Biochemist: The target is a plasmid stabilization system protein from Pseudomonadota: MKPAVFHPEALAELQEQAVFYEERSAGLGERFAVQVEAAVSLAVSMPGIGSPYRHGTRRVLPKDFPHSVVYREMADSLVILAVAPFKRKPAYWRHRK

The starting nanobody, numbered sequentially along its chain, is: QVQLVESGGGLVQAGGSLRLSCAASRRLDDNYVVAWFRQAPGKEREFVAKIKLSDGSTTYGDSVKGRFTISRDKGKNTVYLQMDSLKPEDTAVYYCAAFGSTVTNYGVRLGFYWGQGTQVTVSS

Structural biologist: All the structures and outcomes here are computed, with no affinity measurements behind them.

Biochemist: What happens with Thr104Tyr, Tyr106Leu and Gly107Arg in the binder's CDR3?

Structural biologist: That mutant ranks far worse than the starting design. Tyr106 lies against the target's Met1, Lys2, Pro3 and Val44, whereas leucine keeps only Pro3. The bulky newcomers at 104 and 107 find almost nothing to touch, and the binder's Val103 loses target Phe6. The blame cannot be divided among the substitutions.

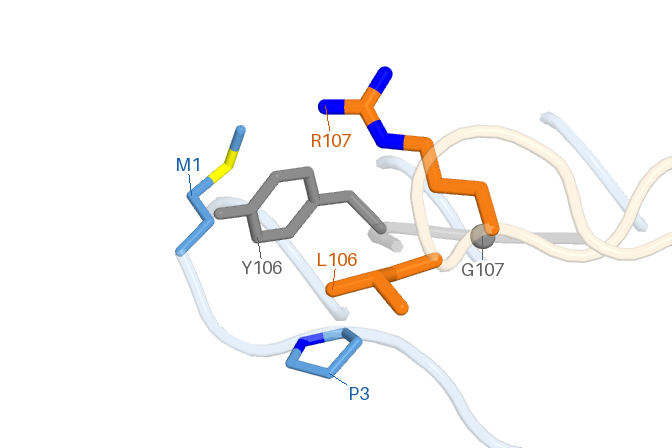
Tyr106Leu and Gly107Arg near target Met1 and Pro3, with the old binder laid onto the new pose, old side chains gray, new ones orange and target residues blue. In every panel, a dashed line is a polar contact in that particular model; the text goes by what most predictions agree on, which may be fewer bonds.

Biochemist: How about Asn31Asp in CDR1 with Tyr106Asn?

Structural biologist: The predicted effect is negative. Position 31 still hydrogen-bonds to target Gln15 through its backbone, but Asn106 leaves the target's N-terminus and only grazes Val40, Ser41 and Val44. The lost ring packing is the likelier cause.

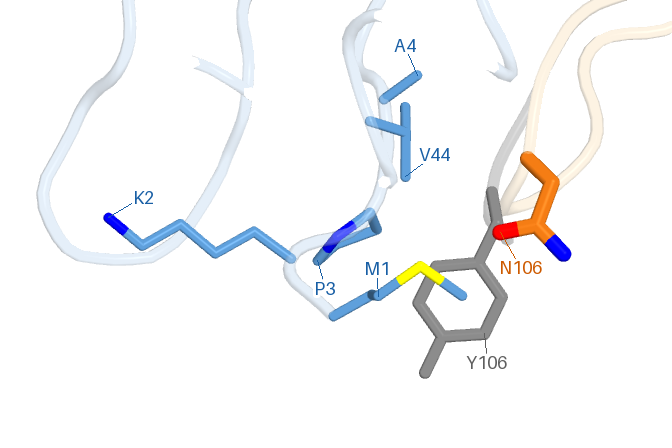
Tyr106Asn with target Met1, Lys2, Pro3, Ala4 and Val44.

Biochemist: And Tyr106Asp with Val108Thr?

Structural biologist: They are expected to hurt badly. Val108 sits against the target's Phe6, Leu14, Glu37 and Val40; threonine retains only Phe6, while Asp106 just brushes Pro3. Threonine is about the size of valine but carries a hydroxyl, so both substitutions bring polarity to largely hydrophobic surfaces, a plausible cost.

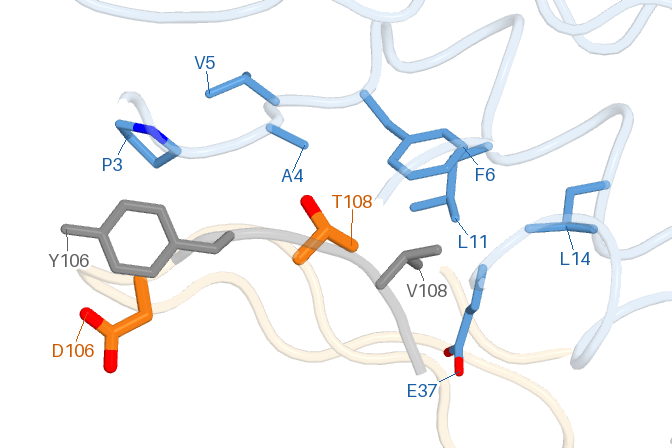
Val108Thr and Tyr106Asp with target residues including Pro3, Phe6, Leu14 and Glu37.

Biochemist: What of Val108Tyr, Leu110Arg and Phe112Gln, further along CDR3?

Structural biologist: This mutant ranks much lower, and no reliable pose emerges. In the running best, Leu110 covers target Leu14, Gln15 and Ala33, and Phe112 rests on Gly29, Glu30 and Ala33. Enlarging 108 while making those residues polar may disrupt the whole hydrophobic stretch, but there are no trustworthy new contacts to check.

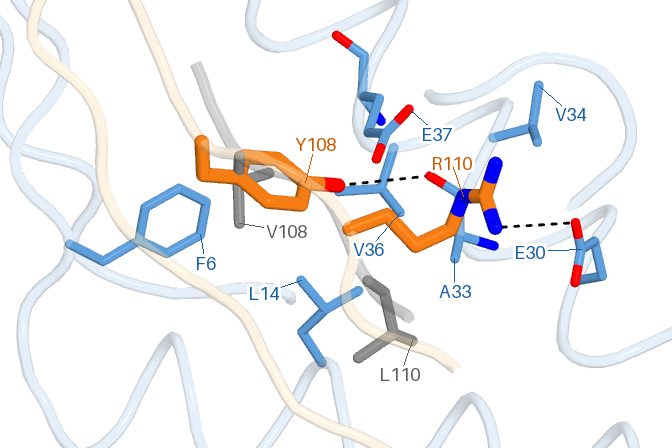
Val108Tyr and Leu110Arg with target residues including Phe6, Leu14, Ala33 and Glu37.

Biochemist: Suppose the binder takes Val103Asn, Val108Leu and Arg109His.

Structural biologist: Together they are predicted to diminish binding. Asn103 gains a hydrogen bond to the backbone of target Phe6 but gives up valine's contact with Leu11. Leu108 reaches Leu11 while leaving Glu37 and Val40, and position 109 remains peripheral. The binder's Tyr106 also slips off Lys2 and Pro3, so the loop seems to fit differently, with no single substitution clearly responsible.

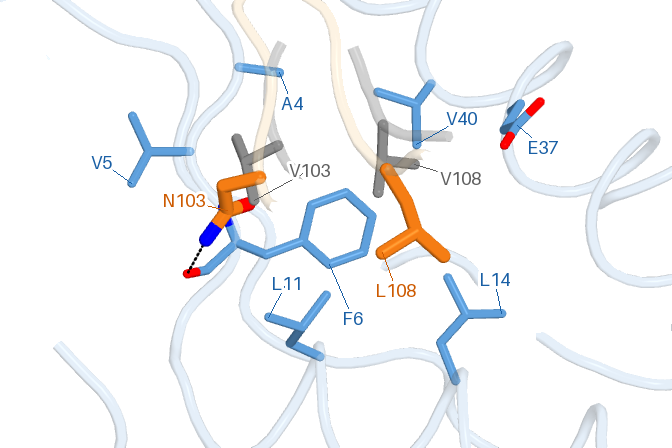
Val108Leu and Val103Asn with target residues including Phe6, Leu11, Leu14 and Val40.

Biochemist: What does Tyr106Ser do alone?

Structural biologist: It ranks worse. Serine only skims the target's Met1, Val40, Ser41 and Val44, and the binder's Ser101 loses its backbone hydrogen bond to Gln15. This single substitution suggests that, with the loop seated as it is here, the ring's broad contact with the N-terminus is useful.

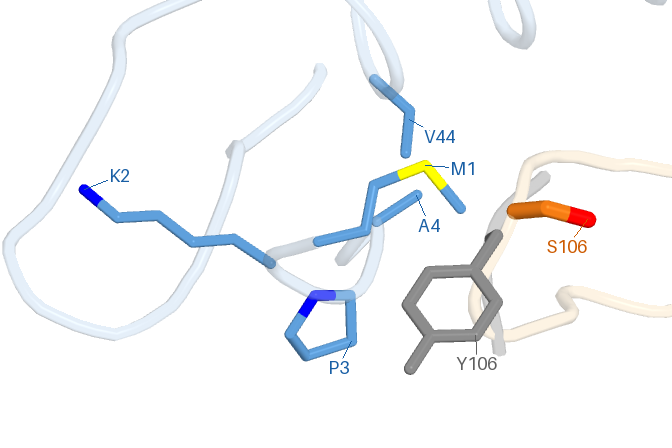
Tyr106Ser with target Met1, Lys2, Pro3, Ala4 and Val44.

Biochemist: And its neighbor, Asn105Ser?

Structural biologist: The ranking is essentially unchanged, so the running best stays. Both residues pair backbone to backbone with target Ala4, in a strand. Such a hydrogen bond needs no particular side chain, which probably explains the tolerance.

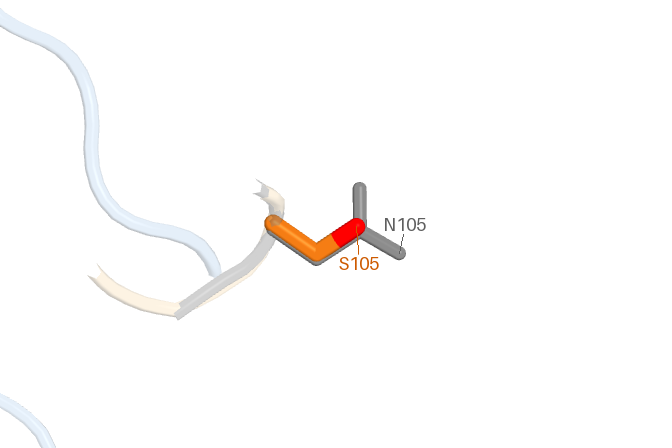
Asn105Ser, with no target residue near enough to be drawn.

Biochemist: How does Phe99Leu fare, near the start of CDR3?

Structural biologist: It is expected to hurt. Phenylalanine contacts Val19 and Glu22 on a target helix, whereas leucine contacts Gln15 and Val19. The binder's Phe112 picks up Glu22 but leaves Ala33, and Ser101 loses its backbone bond to Gln15. These exchanges do not clearly explain the drop.

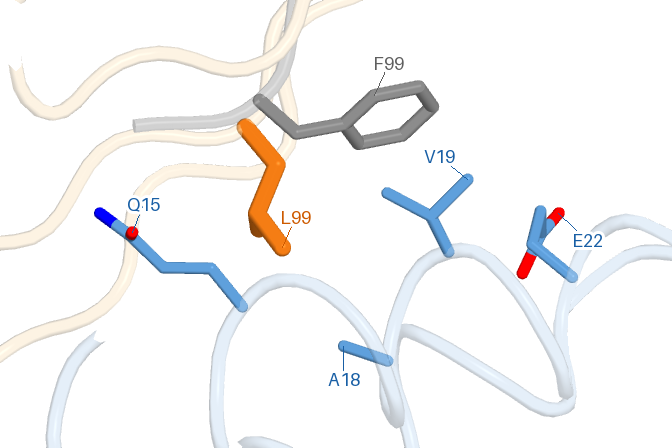
Phe99Leu with target Gln15, Ala18, Val19 and Glu22.

Biochemist: What about Lys50Trp in CDR2, with Val103Ile and Phe112Leu?

Structural biologist: The predicted effect is strongly negative, and the complex cannot be modelled with confidence. Tryptophan cannot make Lys50's salt bridge to target Glu23, and the other substitutions reshape side chains that meet Phe6 and Leu11, or Gly29, Glu30 and Ala33. Any of these could contribute.

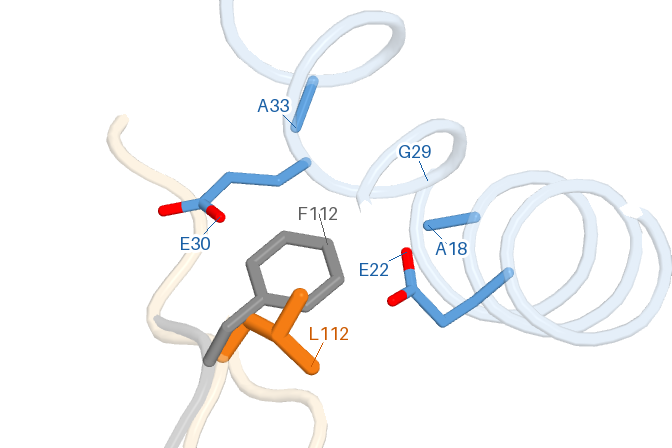
Phe112Leu with target Ala18, Glu22, Gly29, Glu30 and Ala33.

Biochemist: What comes of Thr104Val by itself?

Structural biologist: The mutant ranks lower. Threonine only grazes target Ala4, and valine makes no lasting contact; the binder's Ser101 again loses its backbone bond to Gln15. Direct contacts explain little here. Perhaps the hydroxyl suits an exposed position or supports the loop's shape.

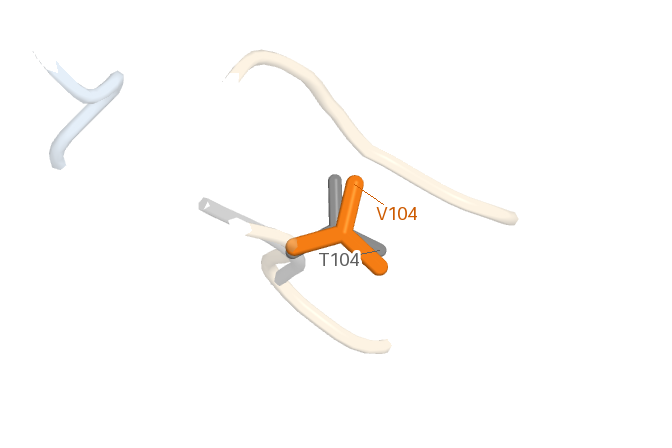
Thr104Val, with no target residue within drawing range.

Biochemist: And Tyr106Val with Leu110Gly?

Structural biologist: That pair is predicted to diminish binding. Val106 makes a backbone hydrogen bond to target Ser41 but abandons the N-terminus. Gly110 loses leucine's packing on Leu14, Gln15 and Ala33, along with the backbone bond to Glu37. The binder's Phe99 gains Gln15 and Ala18, apparently too little to replace so much nonpolar contact.

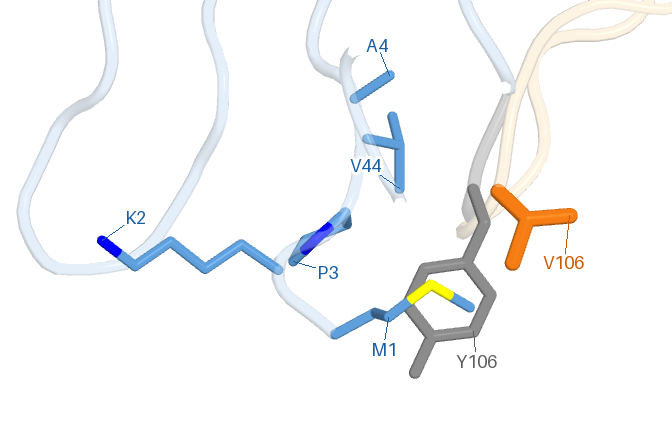
Tyr106Val with target Met1, Lys2, Pro3, Ala4 and Val44.

Biochemist: What happens when Val33Ser in CDR1 joins Phe99Leu and Leu110Lys?

Structural biologist: The combination ranks worse, and the pose shifts. Ser33 and the backbone of Leu99 hydrogen-bond to target Gln15, and Lys110 forms a salt bridge with Glu30. However, the hydrophobic packing at 110 disappears, as does the bridge between binder Lys52 and target Glu16. The new polar contacts do not appear to compensate.

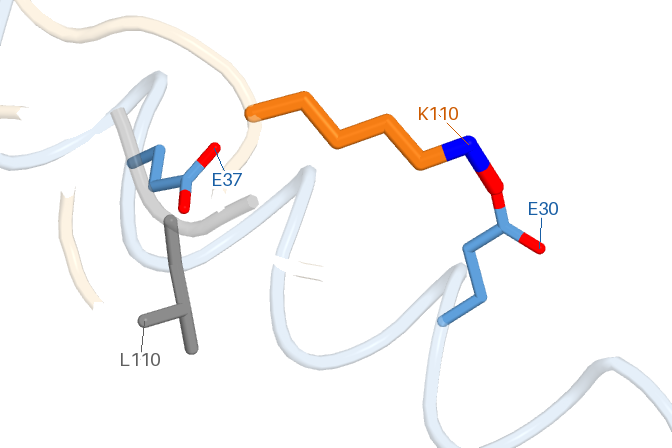
Leu110Lys with target Glu30 and Glu37, the old binder laid onto the new pose.

Biochemist: What about Phe99Ile?

Structural biologist: This mutant ranks better and becomes the running best. Isoleucine keeps target Val19 and releases Glu22, which the binder's Phe112 takes up, while Leu110 gains Ala18. Ser101's backbone bond to Gln15 goes here too, so that bond looks dispensable. Leucine at 99 causes similar changes yet ranks lower, so smaller size is not enough; isoleucine's branching next to the backbone may fit better.

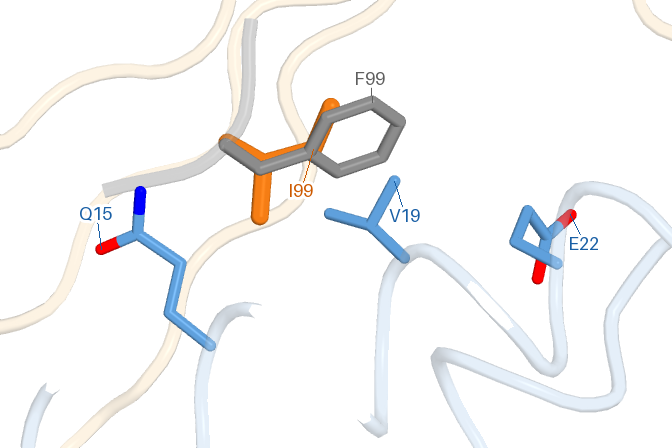
Phe99Ile with target Gln15, Val19 and Glu22.

Biochemist: From there, what do Ile99Tyr, Tyr106Leu and Arg109Tyr do?

Structural biologist: They are expected to hurt considerably. Tyr99 still meets target Val19 and Tyr109 only brushes Glu37, so the new rings add little, while Leu106 has no stable contact. The binder's Val103 loses Phe6 and Asn105 loses its backbone pairing with Ala4, suggesting that the loop loosens from the strand.

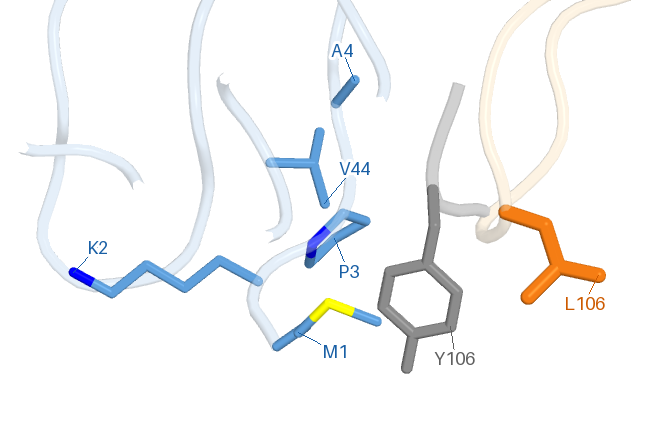
Tyr106Leu with target Met1, Lys2, Pro3, Ala4 and Val44.

Biochemist: And Gly107Tyr, Val108Met and Phe112Lys?

Structural biologist: This mutant ranks far lower, without a dependable pose. Gly107 lies close to target Ala4 and Val40, where a ring may lack room. Methionine lengthens the side chain facing Phe6 and Leu14, and lysine replaces the ring resting on Ala18, Glu22, Gly29 and Glu30. Which matters most is unresolved.

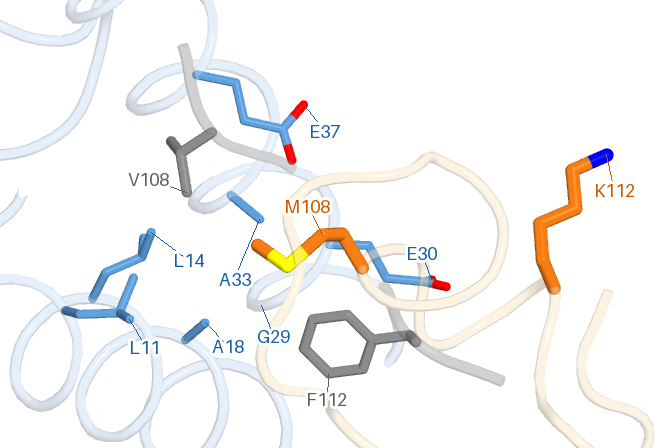
Val108Met and Phe112Lys with target residues including Leu14, Ala18, Gly29 and Glu30, the mutant laid onto the earlier design's pose.

Biochemist: How about Asn31Ser with Leu110Ile?

Structural biologist: The predicted effect is positive, and both carry forward into the running best. Ser31 preserves the backbone bond to target Gln15. Ile110 keeps Leu14, Ala33 and its backbone bond to Glu37, trading Gln15 and Ala18 for packing on Phe6, Val36 and Glu37. The binder's framework Phe37 and Phe47 gain Val19, although Lys50 and Lys52 lose their salt bridges. Better hydrophobic fit may outweigh those losses, but neither substitution is tested alone.

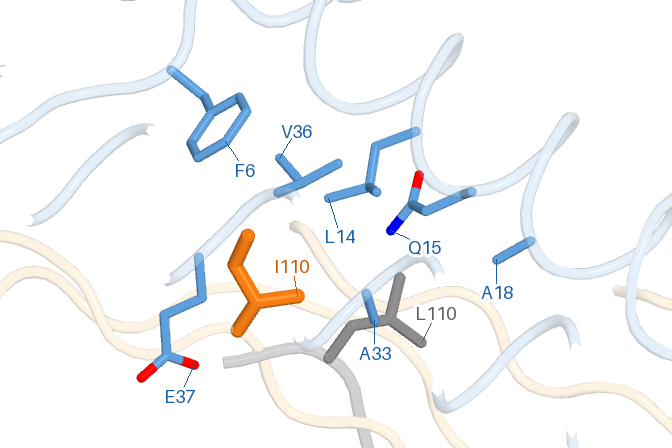
Leu110Ile with target residues including Phe6, Leu14, Ala33, Val36 and Glu37.

Biochemist: What follows from Ser101Tyr, Tyr106Gly and Val108Leu?

Structural biologist: They are predicted to boost binding, giving a new running best. Ser101 by now only grazes target Phe6 and Leu11; tyrosine packs against both, plus Val5, and hydrogen-bonds to the Phe6 backbone. Leu108 keeps valine's current partners, Ala4, Phe6 and Val40. Gly106 makes only faint contact, but Tyr106 is already down to Met1 in the preceding design, which may make its removal cheap. Binder Phe112 loses Ala18, Glu22 and Ala33. Tyr101 is a plausible source of the gain, though it is not isolated.

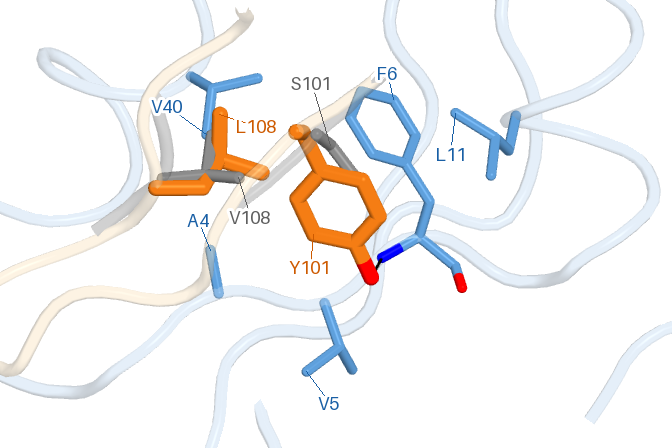
Val108Leu and Ser101Tyr with target Ala4, Val5, Phe6, Leu11 and Val40.

Biochemist: Which design is best overall?

Structural biologist: That one, carrying Asn31Ser, Phe99Ile, Ser101Tyr, Tyr106Gly, Val108Leu and Leu110Ile. It ranks far better than the start, with a confidently predicted interface: QVQLVESGGGLVQAGGSLRLSCAASRRLDDSYVVAWFRQAPGKEREFVAKIKLSDGSTTYGDSVKGRFTISRDKGKNTVYLQMDSLKPEDTAVYYCAAIGYTVTNGGLRIGFYWGQGTQVTVSS

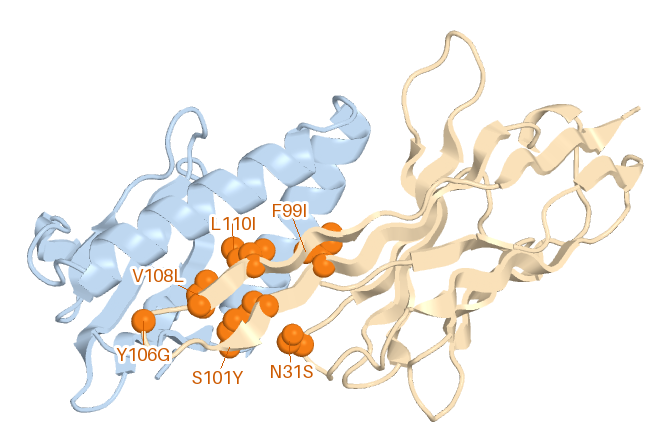
The whole final complex, with the target pale blue, the binder pale orange and side chains that differ from the start as orange spheres.

Biochemist: So what does this target want from a binder?

Structural biologist: The predictions favor hydrophobic CDR3 side chains around the target's Phe6, Leu11, Leu14, Val36 and Val40: a tyrosine at binder position 101 that can also hydrogen-bond to the strand, valine or leucine at 108, and isoleucine at 110. Beside target Gln15, position 99 does best with isoleucine. Backbone hydrogen bonds run from binder 31 and 99 to Gln15, from Gly107 to Lys2 and Ala4, and from 110 to Glu37.

The best design also keeps Phe112 on the target's Gly29 and Glu30. Its framework Phe37, Phe47 and Trp114 cover the helix bearing Val19, Glu22 and Glu23, and its Arg45 forms a salt bridge with Glu22.

The predictions discourage polar or charged replacements at binder 108, 110 and 112, and bulk at 107, although that evidence comes from combined substitutions. They also favor keeping Thr104, and removing Tyr106 looks costly while it still covers the target's N-terminus. Overall, close nonpolar fit appears to matter more here than added hydrogen bonds or salt bridges.